# Swaps in a minibinder against the Sgk3 PX domain

Target, the PX domain of the mouse serine/threonine-protein kinase Sgk3: SCPSVSIPSSDEHREKKKRFTVYKVLVSVGRSEWFVFRRYAEFDKLYNSLKKQFPAMALKIPAKRIFGDNFDPDFIKQRRAGLNEFIQNLVRYPELYNHPDVRAFLQMDSPRH

Starting binder, 64 residues: MKKKIIKTFKARIKPDPDNLSVEIVKSAKHVVDVKKGKNGYFIDNDIARKYIGKNVEIIVYEEE

The two are predicted to dock like this:
């Protein structure tokens, strides 16, 4: 069955004294459904890998921000919407959702869901 | 279609996992465009990656 994805929300996390936003990614395949929590840097890493391998594809990810409040609700909402569009495009094409990097990012080969 | 230059400054691009930070410097060898948006200044991800650790002249523009 073709996967379905969305990013319904975000949350703030702390690791080692640093605050950052994580995005809650909902993944659905057939009757299985699970969440994956990813920060912008992880989306960016996937984007860079896929852009190198599929340079003719018009993949797009929200731009990086210089200066400003990284926890501004409007900024987070705008970035979440762009990340949602990015991952939804990934599951539209079998060459992408069968790609090992995409499958790892979405935890599609995990033993238990 | 037209870009309006708002300001320029010279900075070293420093990595940040989710964004970028910069450090003001006196000289630069490269020029990069940065778009002024509603909630900050934004740089294309591929350009940001290309210039990590380098001194750049940042040209901030606004689209009309």
């Amino acid at each position: 069955s073709c996967p379905s994805v969305s990013i319904p929300s975000s949350d703030e996390h702390r690791e080692k004294k640093k605050r950052f936003t994580v995005y809650k990614v909902l993944v659905s395949v057939g009757r299985s459904e699970w969440f994956v929590f990813r920060r912008y840097a992880e989306f960016d890493k996937l984007y860079n890998s896929l852009k190198k391998q599929f340079p003719a594809m018009a993949l797009k990810i929200p731009a990086k921000r210089i200066f400003g409040d990284n926890f501004d609700p409007d900024f987070i909402k705008q970035r979440r919407a762009g990340l949602n569009e990015f991952i939804q495009n990934l599951v539209r094409y079998p060459e992408l959702y069968n790609h090992p990097d995409v499958r790892a990012f979405l935890q599609m080969d995990s033993p238990r869901h | 279609m037209k870009k309006k230059i708002i300001k320029t400054f010279k900075a070293r691009i420093k990595p940040d996992p989710d964004n970028l930070s910069v450090e003001i410097v006196k000289s630069a060898k490269h020029v990069v465009d940065v778009k002024k948006g509603k909630n900050g200044y934004f740089i294309d991800n591929d350009i940001a990656r290309k210039y990590i650790g380098k001194n750049v002249e940042i040209i901030v523009y606004e689209e009309e």

The site centres on a target strand, K64 to F67, which offers backbone hydrogen bonds and the nonpolar side chains of I66 and F67. Nearby are the target's basic R39 and R79 and a helical face carrying D44, Y47, N48 and K51. The binder pairs its fourth strand with the target strand and brings two loops and its helix against the surrounding surface.

All structures and binding effects here are computed and still await experimental testing. Each mutant is built on and compared with the baseline, the best design so far, beginning with the starting binder.

## 1. D16→G, P17→Y, S21→G

Relative to the baseline, D16→G with P17→Y and S21→G is predicted to bind far worse. Binder loop residues D16 and P17 only graze the target, and S21, on the second strand, has no lasting contact. The mutant cannot be placed reliably. Adding glycines and removing a proline may loosen the loop, but the contacts do not settle the cause.

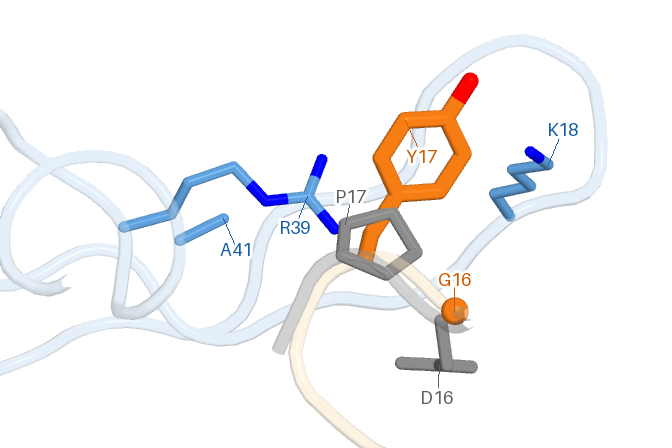
Binder swaps P17→Y and D16→G near target K18, R39 and A41, with old side chains gray, new ones orange and target residues blue. Here and below, any dashes link polar atoms that lie close in one sampled model; the text goes by what most predictions agree on, which may be fewer bonds.

## 2. N39→E, N45→S, A48→Y

With N39→E, N45→S and A48→Y, predicted affinity falls. In the baseline, binder loop residue N39 touches target R65 and F75. On the binder helix, N45 hydrogen-bonds to target Y40, D44 and the K64 backbone, while A48 brushes target K64. No dependable pose emerges, so the loss cannot be traced to one swap.

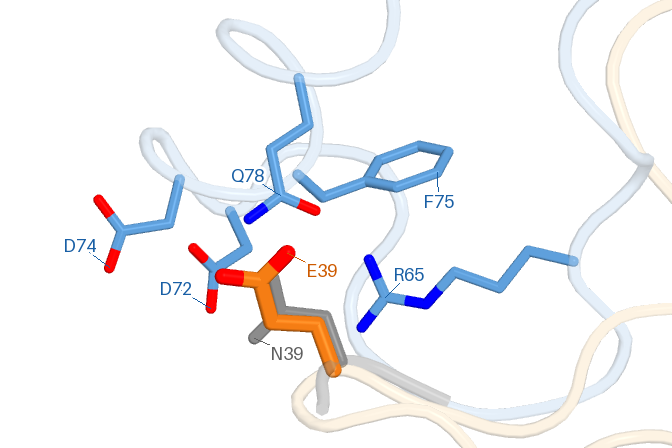
Binder N39→E with target R65, D72, D74, F75 and Q78.

## 3. N45→W

One would expect the N45→W mutant to bind far more weakly than the baseline. Binder N45 sits among target Y40, D44, I61 and K64. The mutant's placement is uncertain, but a plausible reading is that the large indole ring does not fit where the helix comes so close to the target.

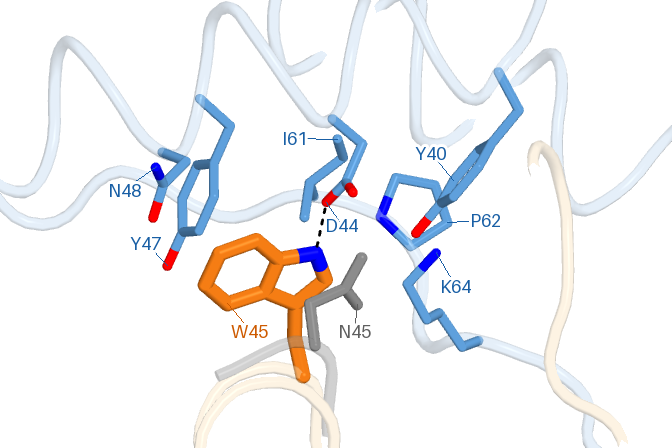
Binder N45→W among target Y40, D44, Y47, I61 and K64.

## 4. R49→L

Relative to the baseline, R49→L is predicted to bind about the same. Binder helix residue R49 forms a salt bridge with target D44 and a hydrogen bond to target N48, whereas leucine hardly reaches N48. Those polar bonds may be worth little, or a new backbone bond from binder Y41 to target F67 may compensate. The baseline keeps R49.

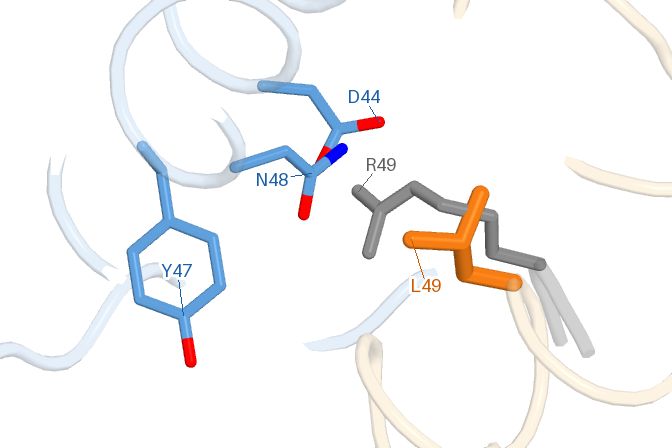
Binder R49→L facing target D44, Y47 and N48.

## 5. N19→D, N45→P

With N19→D and N45→P, predicted affinity rises sharply, and both swaps enter the baseline. In the binder loop, N19 hydrogen-bonds to target N70 and R79. D19 instead forms a salt bridge with R79 and bonds to the backbone of target R65, adding a complementary charge with almost no change in size.

On the binder helix, P45 gives up the asparagine's hydrogen bonds and rests against target I61 and A63. A compact nonpolar ring plausibly suits that patch, though this mutant alone cannot divide the credit.

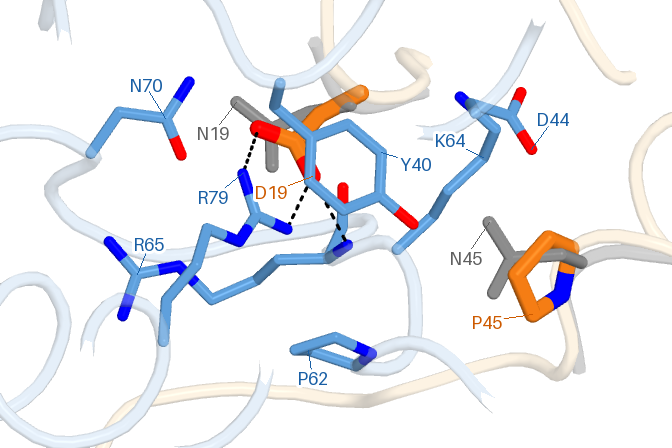
Binder N45→P and N19→D with target Y40, D44, K64, R65, N70 and R79.

## 6. D18→E, L20→E, P45→Y

One would expect the mutant with D18→E, L20→E and P45→Y to bind far more weakly than the baseline. Binder D18 pairs with target R39, L20 lies against target K64 and I66, and P45 meets target I61 and A63. The mutant has no trustworthy pose. A longer acid, a charge beside nonpolar I66 and a bulky ring on the helix are all possible causes.

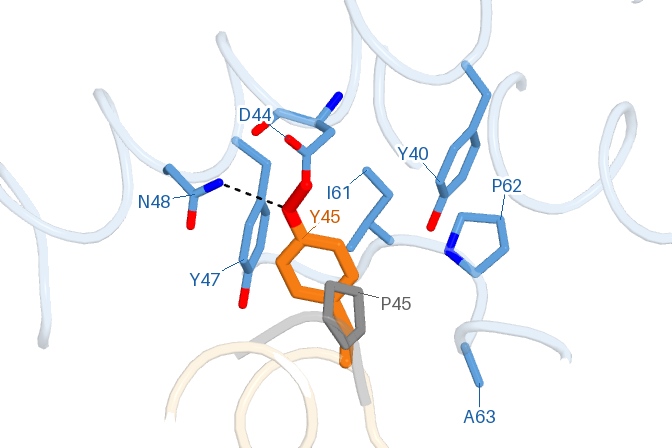
Binder P45→Y with target Y40, D44, Y47, I61 and A63.

## 7. P17→V, D19→M, D46→Y

Relative to the baseline, P17→V with D19→M and D46→Y is predicted to bind far worse. Binder P17 makes only glancing contact, but loop residue D19 and helix residue D46 form salt bridges with target R79 and K51, respectively. Neutral replacements cannot keep these pairs, which may explain the drop, although the new contacts are unresolved.

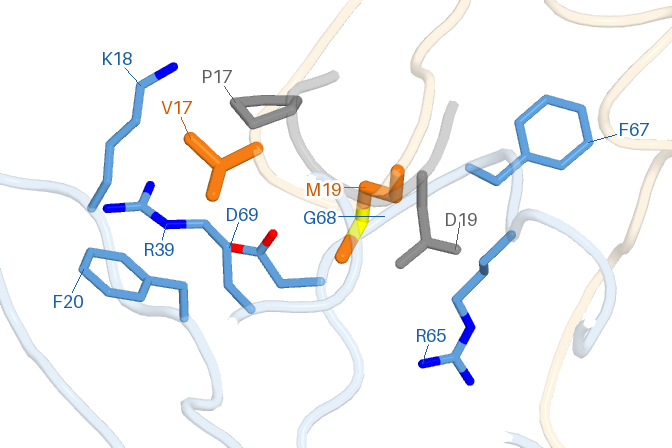
Binder D19→M and P17→V near target K18, F20, R39, R65 and F67.

## 8. P45→W, D46→Y

With P45→W and D46→Y, computed affinity falls steeply. Adjacent aromatics replace the binder proline that fits against target I61 and A63 and the aspartate that engages target Y47 and K51. The resulting pose is unreliable. Crowding at position 45 would agree with mutant 3, and the lost charge may add to it.

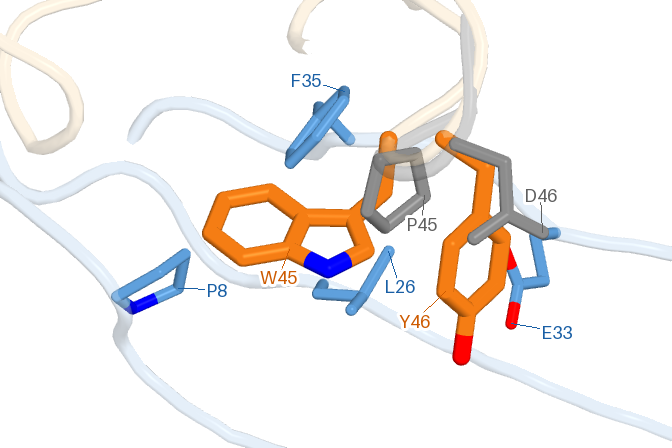
Binder P45→W and D46→Y, with the old binder laid onto the new pose, near target P8, L26, E33 and F35.

## 9. D18→L, L20→M, F42→D

One would expect the mutant with D18→L, L20→M and F42→D to bind far more weakly than the baseline. Binder L18 loses the salt bridge to target R39 and the bond to the target A41 backbone. M20 still touches target K64 and I66 but drops its backbone bond to R65.

On the binder's fourth strand, D42 trades the ring's contacts with target A63, R65 and F75 for a salt bridge to R65. That new charge pair apparently cannot repay the combined losses.

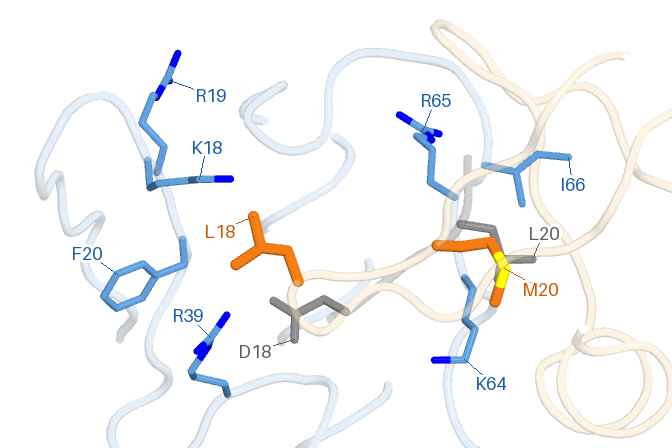
Binder D18→L and L20→M with target K18, F20, R39, K64, R65 and I66.

## 10. I43→E

Relative to the baseline, I43→E is predicted to bind far worse. Binder I43, on the fourth strand, shares a backbone hydrogen bond with target K64 and leans on K64 and I66. E43 keeps only the I66 contact, and binder F9 and V22 lose touch with target F67 and I66, respectively. A carboxylate probably disrupts this nonpolar cluster and the strand pairing beside it.

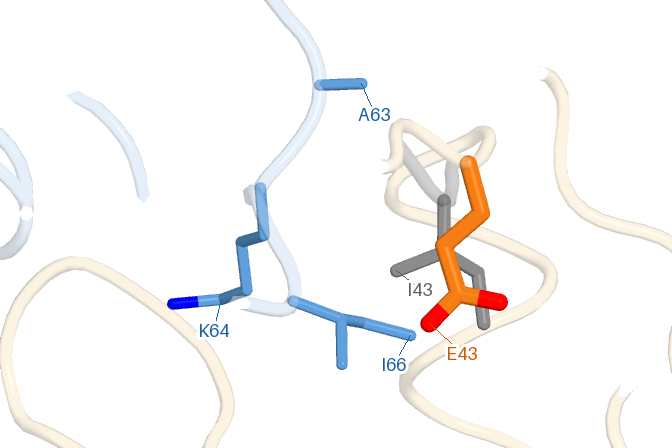
Binder I43→E beside target A63, K64 and I66.

## 11. R49→Y

With R49→Y, modelled affinity falls a long way. The tyrosine hydrogen-bonds to target D44 and N48 and reaches target K64, while binder D46 stops packing against target Y47. The salt bridge to D44 disappears, but leucine loses it too without a clear cost. The contacts do not explain a drop this large.

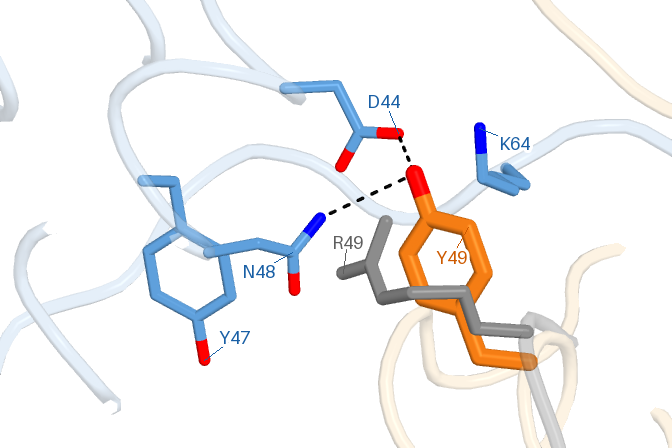
Binder R49→Y with target D44, Y47, N48 and K64.

## 12. F42→Y

One would expect the F42→Y mutant to bind about as tightly as the baseline. Either ring lies against target A63, R65 and F75, and the added hydroxyl finds no hydrogen-bond partner on the target. Binder F9 slips off target F67 without evident penalty. The shared aromatic ring seems to do the work, and F42 stays.

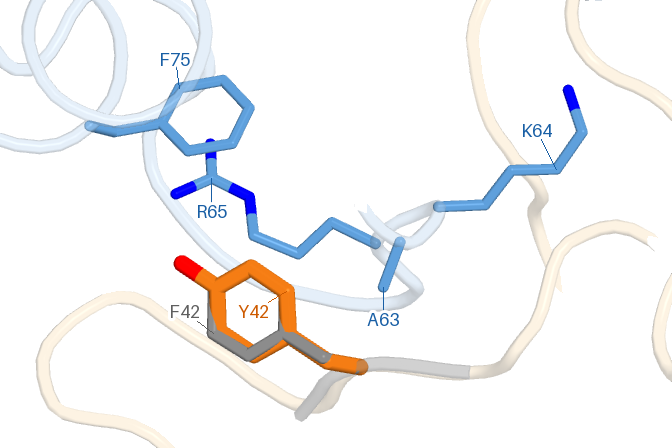
Binder F42→Y against target A63, K64, R65 and F75.

## 13. L20→P

Relative to the baseline, L20→P is predicted to bind better, and it is carried forward. Proline keeps the leucine's contacts with target K64 and I66 but loses the backbone hydrogen bond to target R65. Binder P17 now settles against target R39, and binder P45 and A48 against target K64. The ring may hold the loop in its binding shape, a benefit that could outweigh the missing bond.

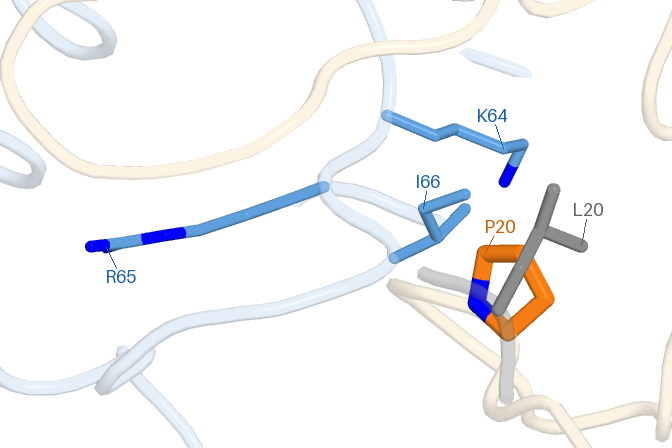
Binder L20→P beside target K64, R65 and I66.

## 14. D19→Q

With D19→Q, predicted affinity drops sharply. Glutamine hydrogen-bonds to target N70 and the backbone of I66 and G68, but the salt bridge to target R79 is gone. Binder P17 also leaves target R39, and binder D18 leaves target Y40 and A41. The longer, neutral side chain seems to pull the loop out of position.

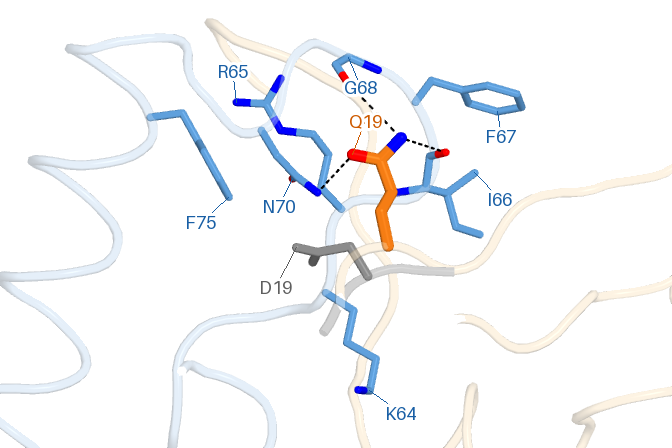
Binder D19→Q with target R65, I66, G68 and N70.

## 15. N39→R, F42→S, I43→D

One would expect the mutant with N39→R, F42→S and I43→D to bind far more weakly than the baseline. Binder N39 bonds through its backbone to target R65, while F42 and I43 supply nonpolar contacts along the paired strands. No credible pose remains. An acid at position 43 echoes mutant 10, though losing the ring or placing arginine near target R65 could also hurt.

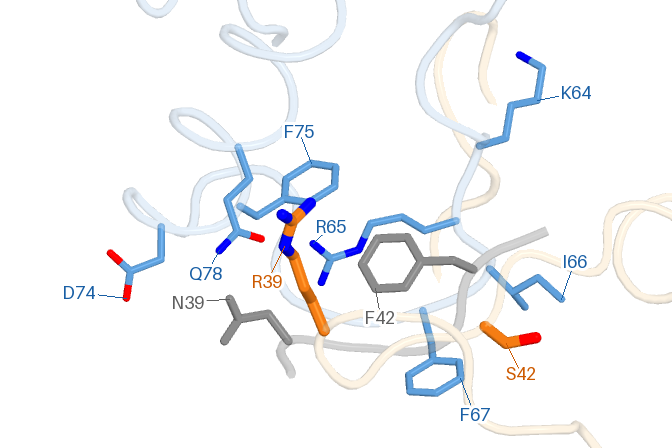
Binder F42→S and N39→R near target R65, I66, D74, F75 and Q78.

## 16. D19→N

Relative to the baseline, D19→N is predicted to bind worse. This return to the starting residue keeps the bond to the target R65 backbone, but a neutral hydrogen bond replaces the salt bridge to target R79. Other contacts shift, with binder I43 leaving target I66. The two side chains are almost the same shape, so the charge probably matters, and likely supplies part of the gain in mutant 5.

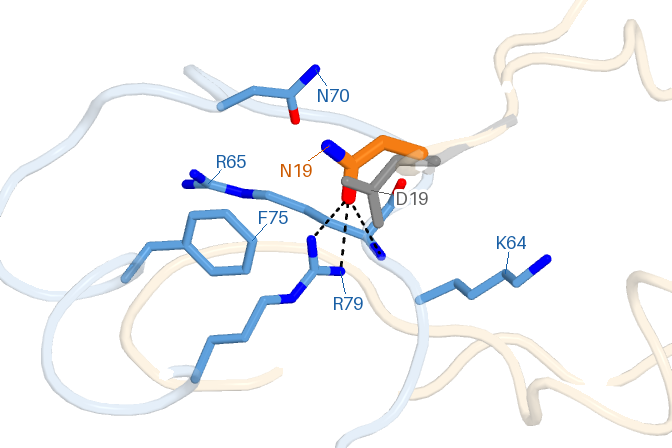
Binder D19→N with target R65, N70 and R79.

## 17. R49→T

With R49→T, computed affinity stays about where it is. Threonine only skims target N48 and K64. It gives up the salt bridge to target D44 but also removes a positive charge close to target K51, and these effects may cancel. As with leucine, the arginine looks dispensable, though the baseline retains it.

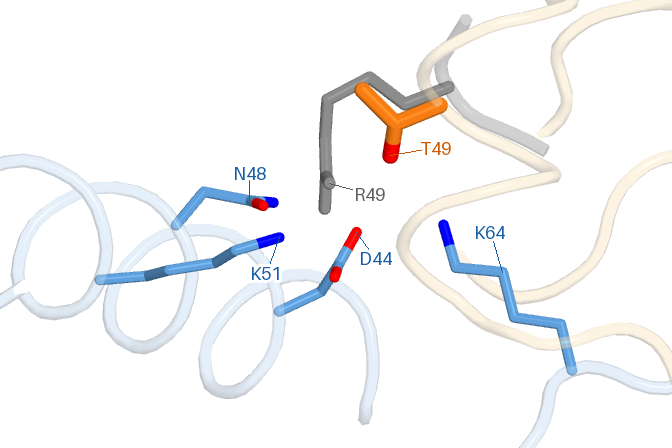
Binder R49→T near target D44, N48, K51 and K64.

## 18. P17→D, D33→Y, G37→S

One would expect the mutant with P17→D, D33→Y and G37→S to bind slightly more tightly than the baseline, and all three swaps are kept. Where binder P17 simply rests on target R39, D17 adds salt bridges to target K18 and R39. Binder N39 also gains contacts with target F75 and Q78. Positions 33 and 37, on the binder's third strand, have no consistent target contact before or after. D17 is a plausible source of the small gain, but its effect is not isolated.

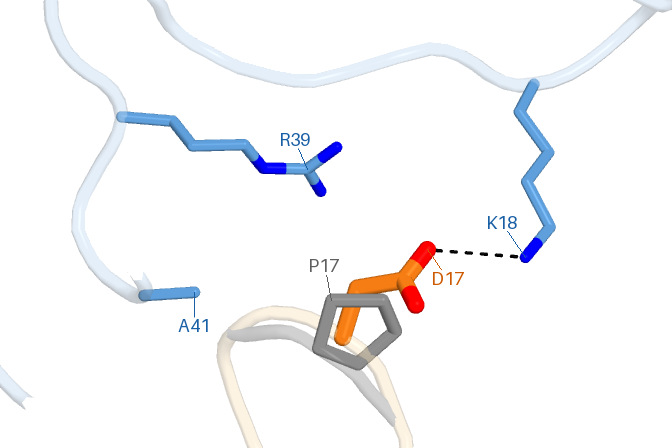
Binder P17→D with target K18, R39 and A41.

## The resulting design

Best design overall: MKKKIIKTFKARIKPDDDDPSVEIVKSAKHVVYVKKSKNGYFIDPDIARKYIGKNVEIIVYEEE

It carries P17→D, N19→D, L20→P, D33→Y, G37→S and N45→P. It is predicted to bind far better than the starting binder, with a confidently modelled interface.

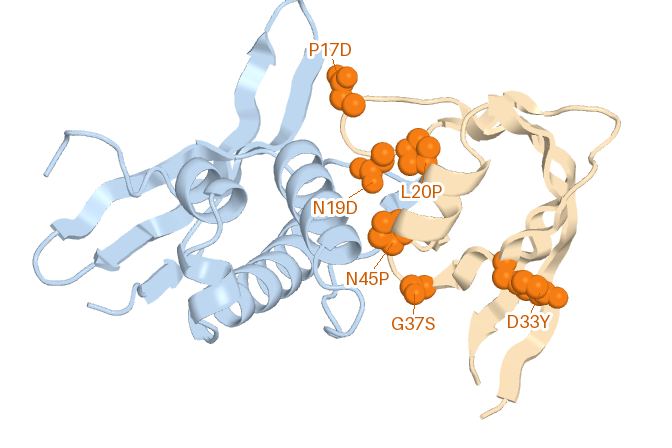
The whole final complex, with the target pale blue, the binder pale orange and side chains that differ from the start as orange spheres.

## What this target wants

The predictions favor a binder strand paired with target K64 to F67 and backed by nonpolar side chains. Binder Y41 and I43 make the backbone bonds, with F9, V22 and I43 covering target I66 and F67. Either phenylalanine or tyrosine serves at binder position 42.

They also favor a short run of acids in the binder loop, followed by proline at 20. The clearest case is D19 facing target R79, where both asparagine and glutamine do worse. Binder D17 and D18 meet target R39, and helix residue D46 meets target K51, though these positions are only varied alongside others. At binder position 45, a compact proline against target I61 and A63 belongs to the favored combination, while position 49 accepts arginine, leucine or threonine.

The predictions argue against an acid at binder position 43, a neutral residue at 19, a large aromatic at 45 and tyrosine at 49.